Student: The target is a transcriptional regulator from an Actinomycetota bacterium.

Target sequence: MSDEYIKSLARLRGLRLAAGMTLKQVEIKSRGNWKSVVVGSYERGTRHLSLLKAVELCEFYGADISALGQFGESEVSQALVLDLRQLSKLRELPDEIVTITNRLASRITSKRGDRNGTVLSLRELDIETLEVGLGRSTGEVLELLKRRGLLLIERGLPLSH

Starting minibinder: SLLELYREIKRQAAELSGEDGLSESGALDVLLTAAEQVYEERNGPTDENALPVLEDPEFIRAARAAFRSFGFSEEEIRRLFRRAKEALRAARQ

This is the structural model for those sequences.
Amino acid sequence: MSDEYIKSLARLRGLRLAAGMTLKQVEIKSRGNWKSVVVGSYERGTRHLSLLKAVELCEFYGADISALGQFGESEVSQALVLDLRQLSKLRELPDEIVTITNRLASRITSKRGDRNGTVLSLRELDIETLEVGLGRSTGEVLELLKRRGLLLIERGLPLSH
Amino acid sequence: SLLELYREIKRQAAELSGEDGLSESGALDVLLTAAEQVYEERNGPTDENALPVLEDPEFIRAARAAFRSFGFSEEEIRRLFRRAKEALRAARQ
């Protein structure tokens, strides 16, 4: 676990304590949507806390996700999925973003074998490859992919302020 | 009561049980969460840790009975308590 992730879990516990809630009260007040042992596991770091769950739990405590610090920036990158059908439609455009993204996608699908021709999960290293290839930051890469309709993003997840 | 505590620990254990039953890490989560809940009942929500509860004979009896019902041996249960105490002692550092 990264140091930033560990700090975010400490902040999550802090939100509960600031709200004046015991673990049992979280379960009761959420009508069972948040089990006490599951929340305890999140706070200890023995159960992985996804960005979506972190947003939902912060909302339960009446807080914005920013209260956890930089939680979820790496998580959003790890959960990113390319739309390969859209990428194929754009393949012939004289567009550096499309060209480099096609090369990366071809390399990944070749290594993984042909399991599904419509989507491709991107991992942190894949995003770093695009950053180097495009000479751009993570945020810039994600925005460029999004503007071209190449990026499938989970609904309801905020992308920085 | 002892019976209420036993039932709560079993309920938490069932929540973390998968197709293969309750893992050792899941049992540790249950032990730590149940201890924290007992501590919070007495003291309210707090950043203090629940180490004294892990040494409470009534808590130990309830937890031992619950983990035995999930198939843990006495040796495994002693290991769970040792790990839980170590985790809480390290957290005070």

Tutor: Every structure and outcome here is a computed prediction, with nothing measured in a lab.

Student: Would L16D+D29L be worth keeping for binding?

Tutor: No, predicted binding declines sharply, so the starting design remains our template. In it, L16 rests against target V37, while D29 touches target S41, hydrogen-bonds to target T46, and holds target R44 by a salt bridge and a backbone hydrogen bond. The mutant has no reliable placement. Losing that charge pair or putting an acid beside valine could each be costly.

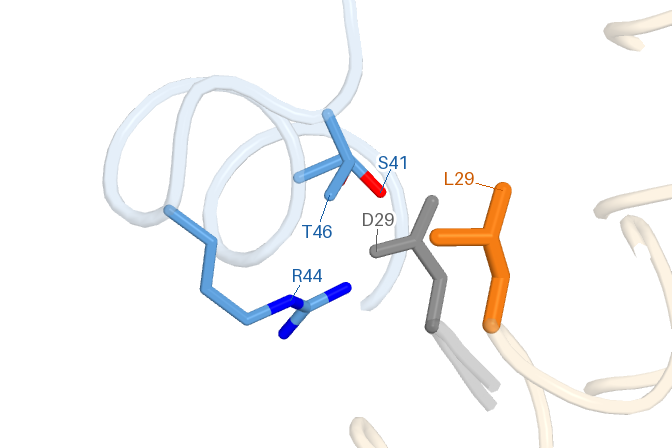
D29L beside target S41, R44 and T46, with the old side chain gray, the new one orange and target residues blue. In every panel, a dashed line is a polar contact in that particular model; a bond that most other predictions lack is treated as absent in the text.

Student: If we make Q12H+Q37M, do we lose affinity?

Tutor: No, we gain predicted affinity, and this becomes the template. H12 sits against target V37, as the glutamine does. Binder position 37 trades a hydrogen bond to target S36 for packing against target L23, K24 and S36. Flexible, nonpolar methionine plausibly suits that patch, though neither mutation is tested alone.

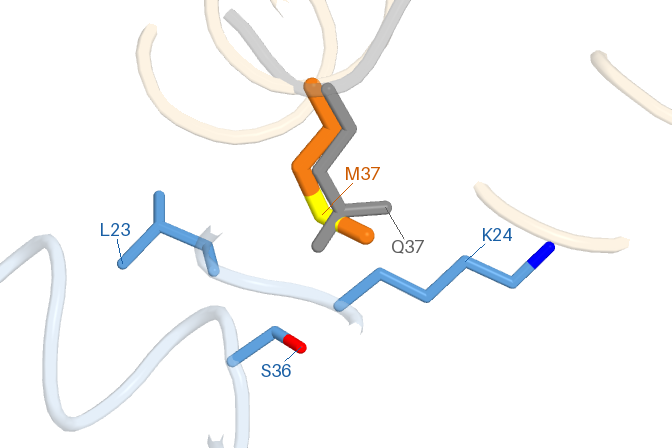
Q37M with target L23, K24 and S36.

Student: Does D29P+E36R do anything to binding at all?

Tutor: Yes, it greatly weakens predicted binding and is dropped. No trustworthy pose emerges. In the template, D29 pairs with target R44, and E36 with target R13 and R16. Proline removes one acid and may distort binder helix 2, while arginine would bring positive charge to an already positive patch.

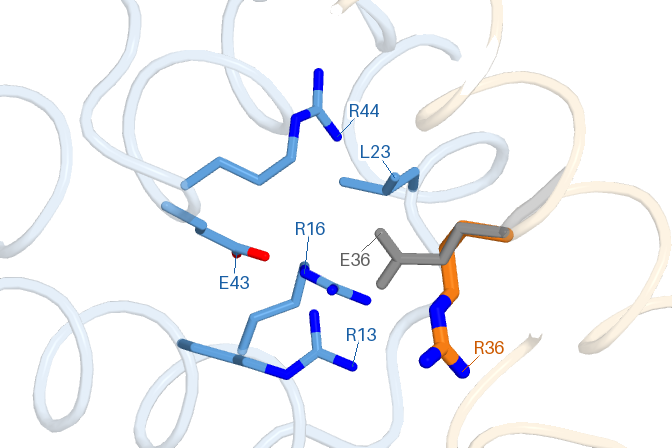
E36R laid onto the template's pose, near target R13, R16 and E43.

Student: Should E36Q+E40A go into affinity maturation?

Tutor: No, it is predicted to undermine binding badly. Q36 still touches target L23, and A40 target T22, but the salt bridges to target R13 and R16 vanish, as does E40's hydrogen bond to the target L23 backbone. Binder T46 also loses its bond to target R13. A new salt bridge from binder E41 to target K24 apparently cannot compensate.

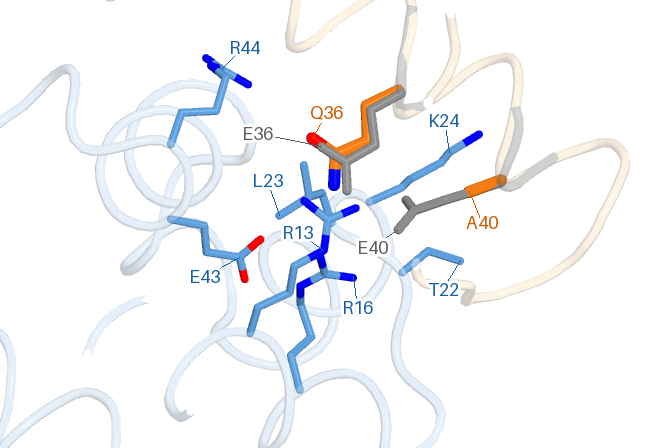
E36Q+E40A with target R13, R16, T22 and L23.

Student: What's L16Q+P57E likely to do to binding?

Tutor: Likely nothing, by the prediction, so the template stays. Q16 keeps leucine's contact with target V37 and adds a hydrogen bond to target R47. Meanwhile binder E15 leaves target V37 and nears the like-charged target E27, perhaps offsetting that bond. Binder position 57 makes no lasting contact either way.

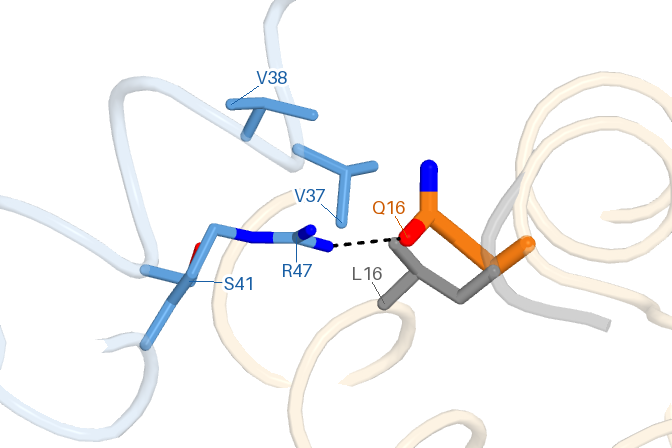
L16Q with target V37, V38, S41 and R47.

Student: If E40F+P45V were adopted, would it be worth keeping?

Tutor: No, modelled binding declines steeply. F40 lies against target L17 and T22 but cannot make glutamate's salt bridge or hydrogen bond. In the binder loop, P45 covers target G20, M21 and T22, whereas valine meets target L17 instead. Binder E36 and M37 both lose target L23, suggesting that the disturbance spreads.

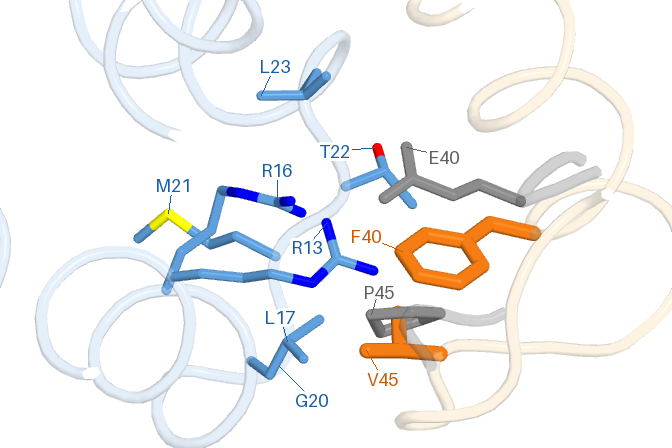
E40F+P45V with target R16, L17 and G20 through L23.

Student: Does making E40K+P45M cost us affinity?

Tutor: Yes, predicted affinity falls a long way, and the template stands. With no dependable pose, the reason is an inference: lysine puts a positive charge where E40 pairs with target R16, and methionine gives up proline's rigid fit against the target loop.

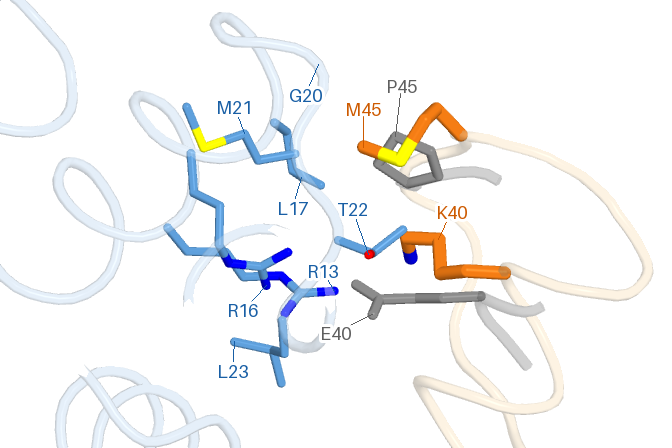
E40K+P45M with target R16, G20, M21 and T22.

Student: Does L2N affect binding at all?

Tutor: Yes, it strengthens predicted binding and joins the template. Neither leucine nor asparagine at this spot in binder helix 1 touches the target consistently, so the contacts don't explain the gain.

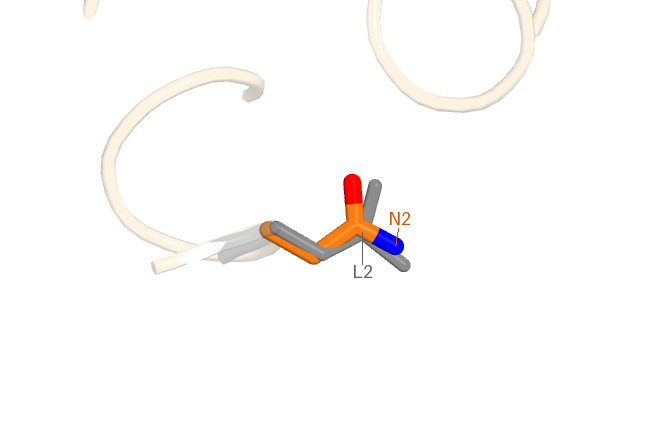
L2N, with no target residue near enough to draw.

Student: Does E36D+T46S belong in an affinity-maturation round?

Tutor: No, it is expected to undermine binding. Binder S46 preserves threonine's backbone hydrogen bond to target R13. D36, however, gives up target R13, R16 and L23 and pairs with target R44 instead. Aspartate is one carbon shorter, so reach may matter as well as charge, although this step doesn't separate the mutations.

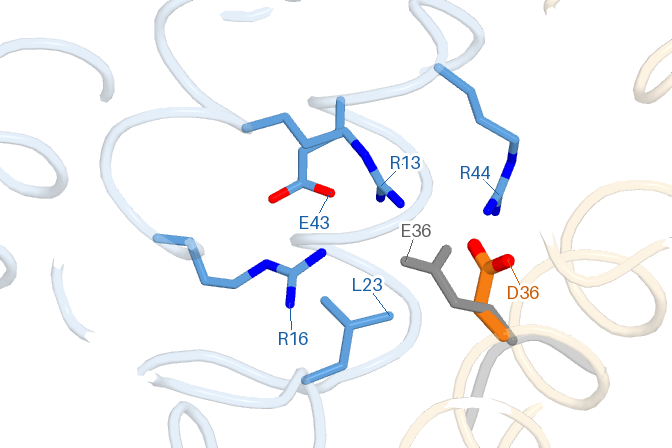
E36D with target R13, R16, L23 and R44.

Student: What's L16Q likely to do by itself?

Tutor: Likely nothing to predicted binding, and it isn't kept. Glutamine again holds target V37 and bonds to target R47. Binder E15 gains a salt bridge to target K35, but loses target V37 and approaches target E27. Extra polar contacts need not bring a net gain.

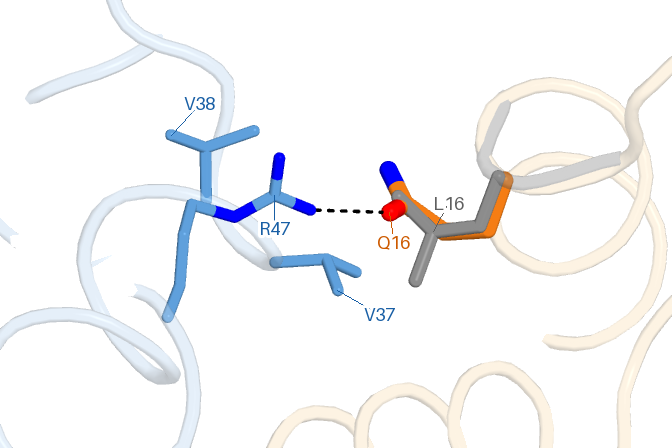
L16Q with target V37, V38 and R47, the old binder laid onto the new pose.

Student: Would P52D be worth adopting?

Tutor: Not especially; computed binding barely changes, so proline stays. This position in binder helix 3 has no persistent contact with the target as either residue.

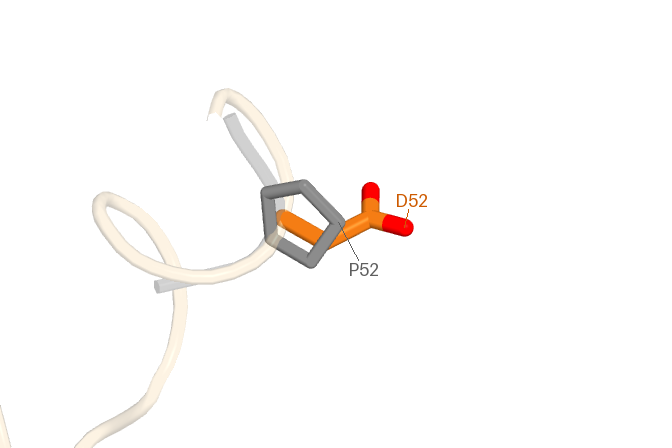
P52D, with no target residue close enough to show.

Student: If we make D47W+A87R, do we lose affinity?

Tutor: No, predicted affinity rises, and both enter the template. In the binder loop, D47 forms a salt bridge with target R13 and touches target L17; tryptophan instead spreads its broad ring over target R13, G14 and L17. In binder helix 5, where alanine makes no steady contact, R87 reaches target R44, leaning on it and hydrogen-bonding to its backbone. Either mutation, or both, could supply the gain.

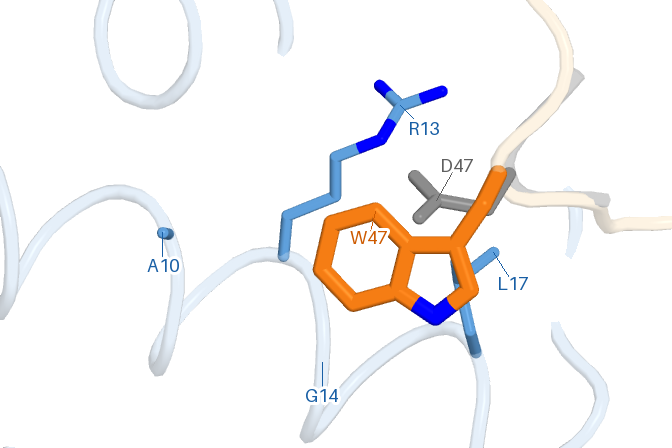
D47W with target A10, R13, G14 and L17.

Student: Does L32E+E40T do anything to binding?

Tutor: Yes, it weakens modelled binding and is set aside. E32 lies against target R44 as leucine does, without gaining a salt bridge. T40 keeps target T22 but loses the bonds to target R16 and the L23 backbone, probably because it is short and uncharged. Binder M37 also slips off target L23, and binder R87 loses its hold on target R44 while sitting near its positive charge.

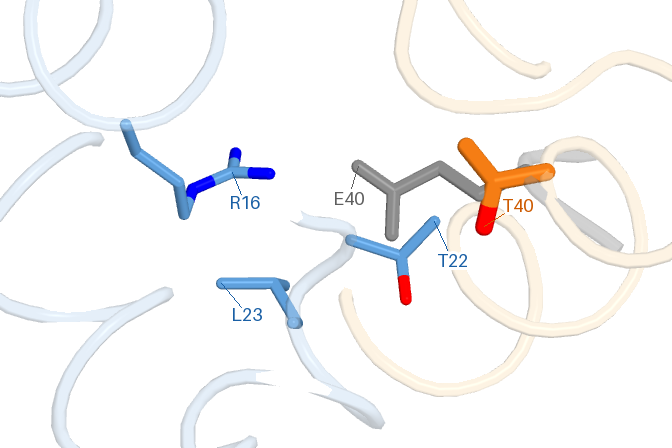
E40T with target R16, T22 and L23.

Student: Should D29Y go into affinity maturation?

Tutor: No, it severely undermines predicted binding. Tyrosine touches target T46 and bonds to its backbone, but lacks aspartate's hydrogen bond to target S41 and its links to target R44. As a lone mutation, it suggests this site wants a small acid, which fits the leucine and proline steps too.

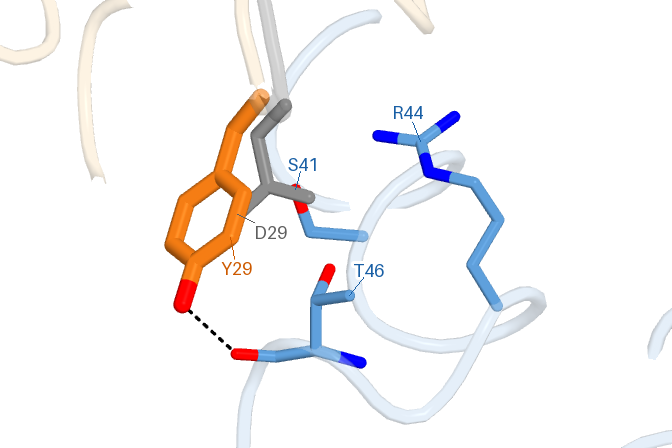
D29Y with target S41, R44 and T46.

Student: What's E36Y likely to do to binding?

Tutor: Likely diminish it greatly, the prediction says, so glutamate stays. Tyrosine only grazes target R13 and L23, and the salt bridges to target R13 and R16 are gone. Binder R87 also stops packing against target R44. Pairing with those arginines seems to outweigh glutamate's closeness to the acidic target E43.

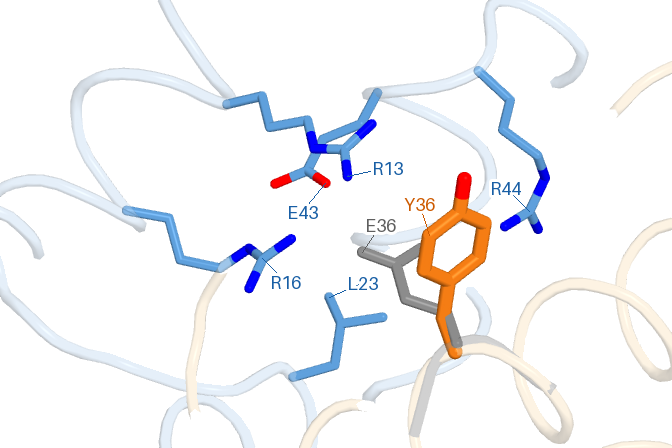
E36Y with target R13, R16, L23 and E43.

Student: If H12Y+P45W were adopted, would it be worth keeping?

Tutor: No, expected binding declines drastically, and the binder cannot be placed with confidence. Both side chains grow, one beside target V37 and the other against the target's G20 to T22 loop, so crowding is possible. Every replacement of binder P45 fares poorly, but always alongside another mutation.

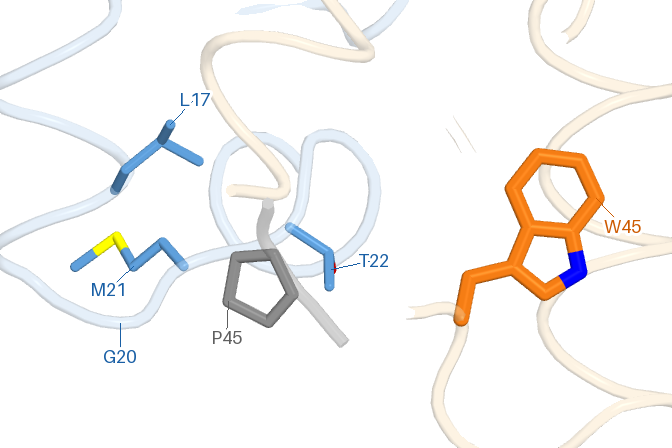
P45W laid onto the template's pose, with target L17, G20, M21 and T22.

Student: Do we lose affinity with E36Y+M37R?

Tutor: Yes, predicted affinity falls heavily, and the template is unchanged. Y36 again merely brushes target R13 and L23. R37 loses methionine's contacts with target L23 and S36 and lies against the similarly positive target K24. That looks unfavorable, but E36Y alone already brings a large loss, so arginine's share is unclear.

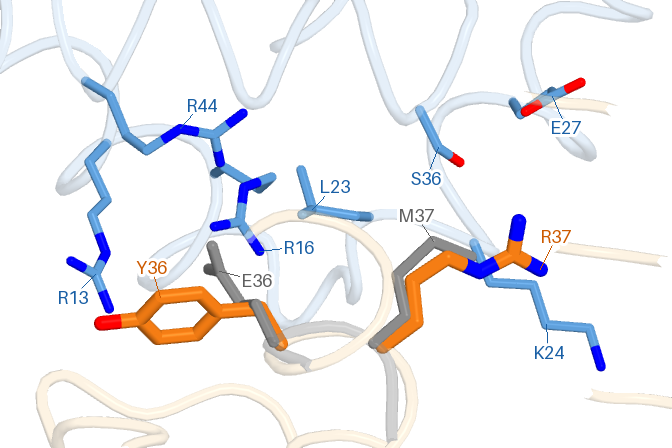
E36Y+M37R with target R13, R16, L23, K24 and S36.

Student: Which design comes out best overall?

Tutor: The one carrying L2N+Q12H+Q37M+D47W+A87R. It is predicted to bind far better than the start, with a confidently modelled interface.

Its sequence: SNLELYREIKRHAAELSGEDGLSESGALDVLLTAAEMVYEERNGPTWENALPVLEDPEFIRAARAAFRSFGFSEEEIRRLFRRAKERLRAARQ

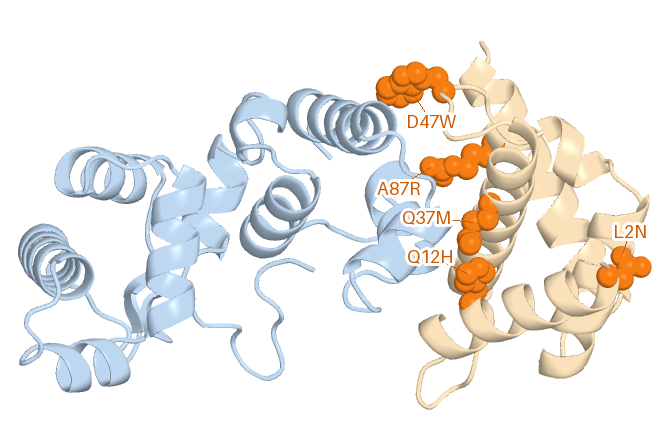
The whole final complex, target pale blue and binder pale orange, with side chains that differ from the start as orange spheres.

Student: So what does this target want from a binder?

Tutor: The predictions favor acids along binder helix 2 facing the target's arginines: D29 for target R44, S41 and T46; E36 for target R13 and R16; and E40 for target R16 and the L23 backbone. Single mutations support D29 and E36, while the case for E40 rests on paired ones.

Around those acids, they favor close packing: binder M37 against target L23, K24 and S36, compact P45 on the target's G20 to T22 loop, and binder H12, L16 and T33 around target V37, with glutamine tolerated at 16. Aromatic W47 over target R13, G14 and L17 and long R87 beside target R44 are favored as a pair.

They argue against neutral, bulky or positive replacements for those acids. Less certainly, they also disfavor shortening binder E36, replacing binder P45, or putting a positive charge next to target K24.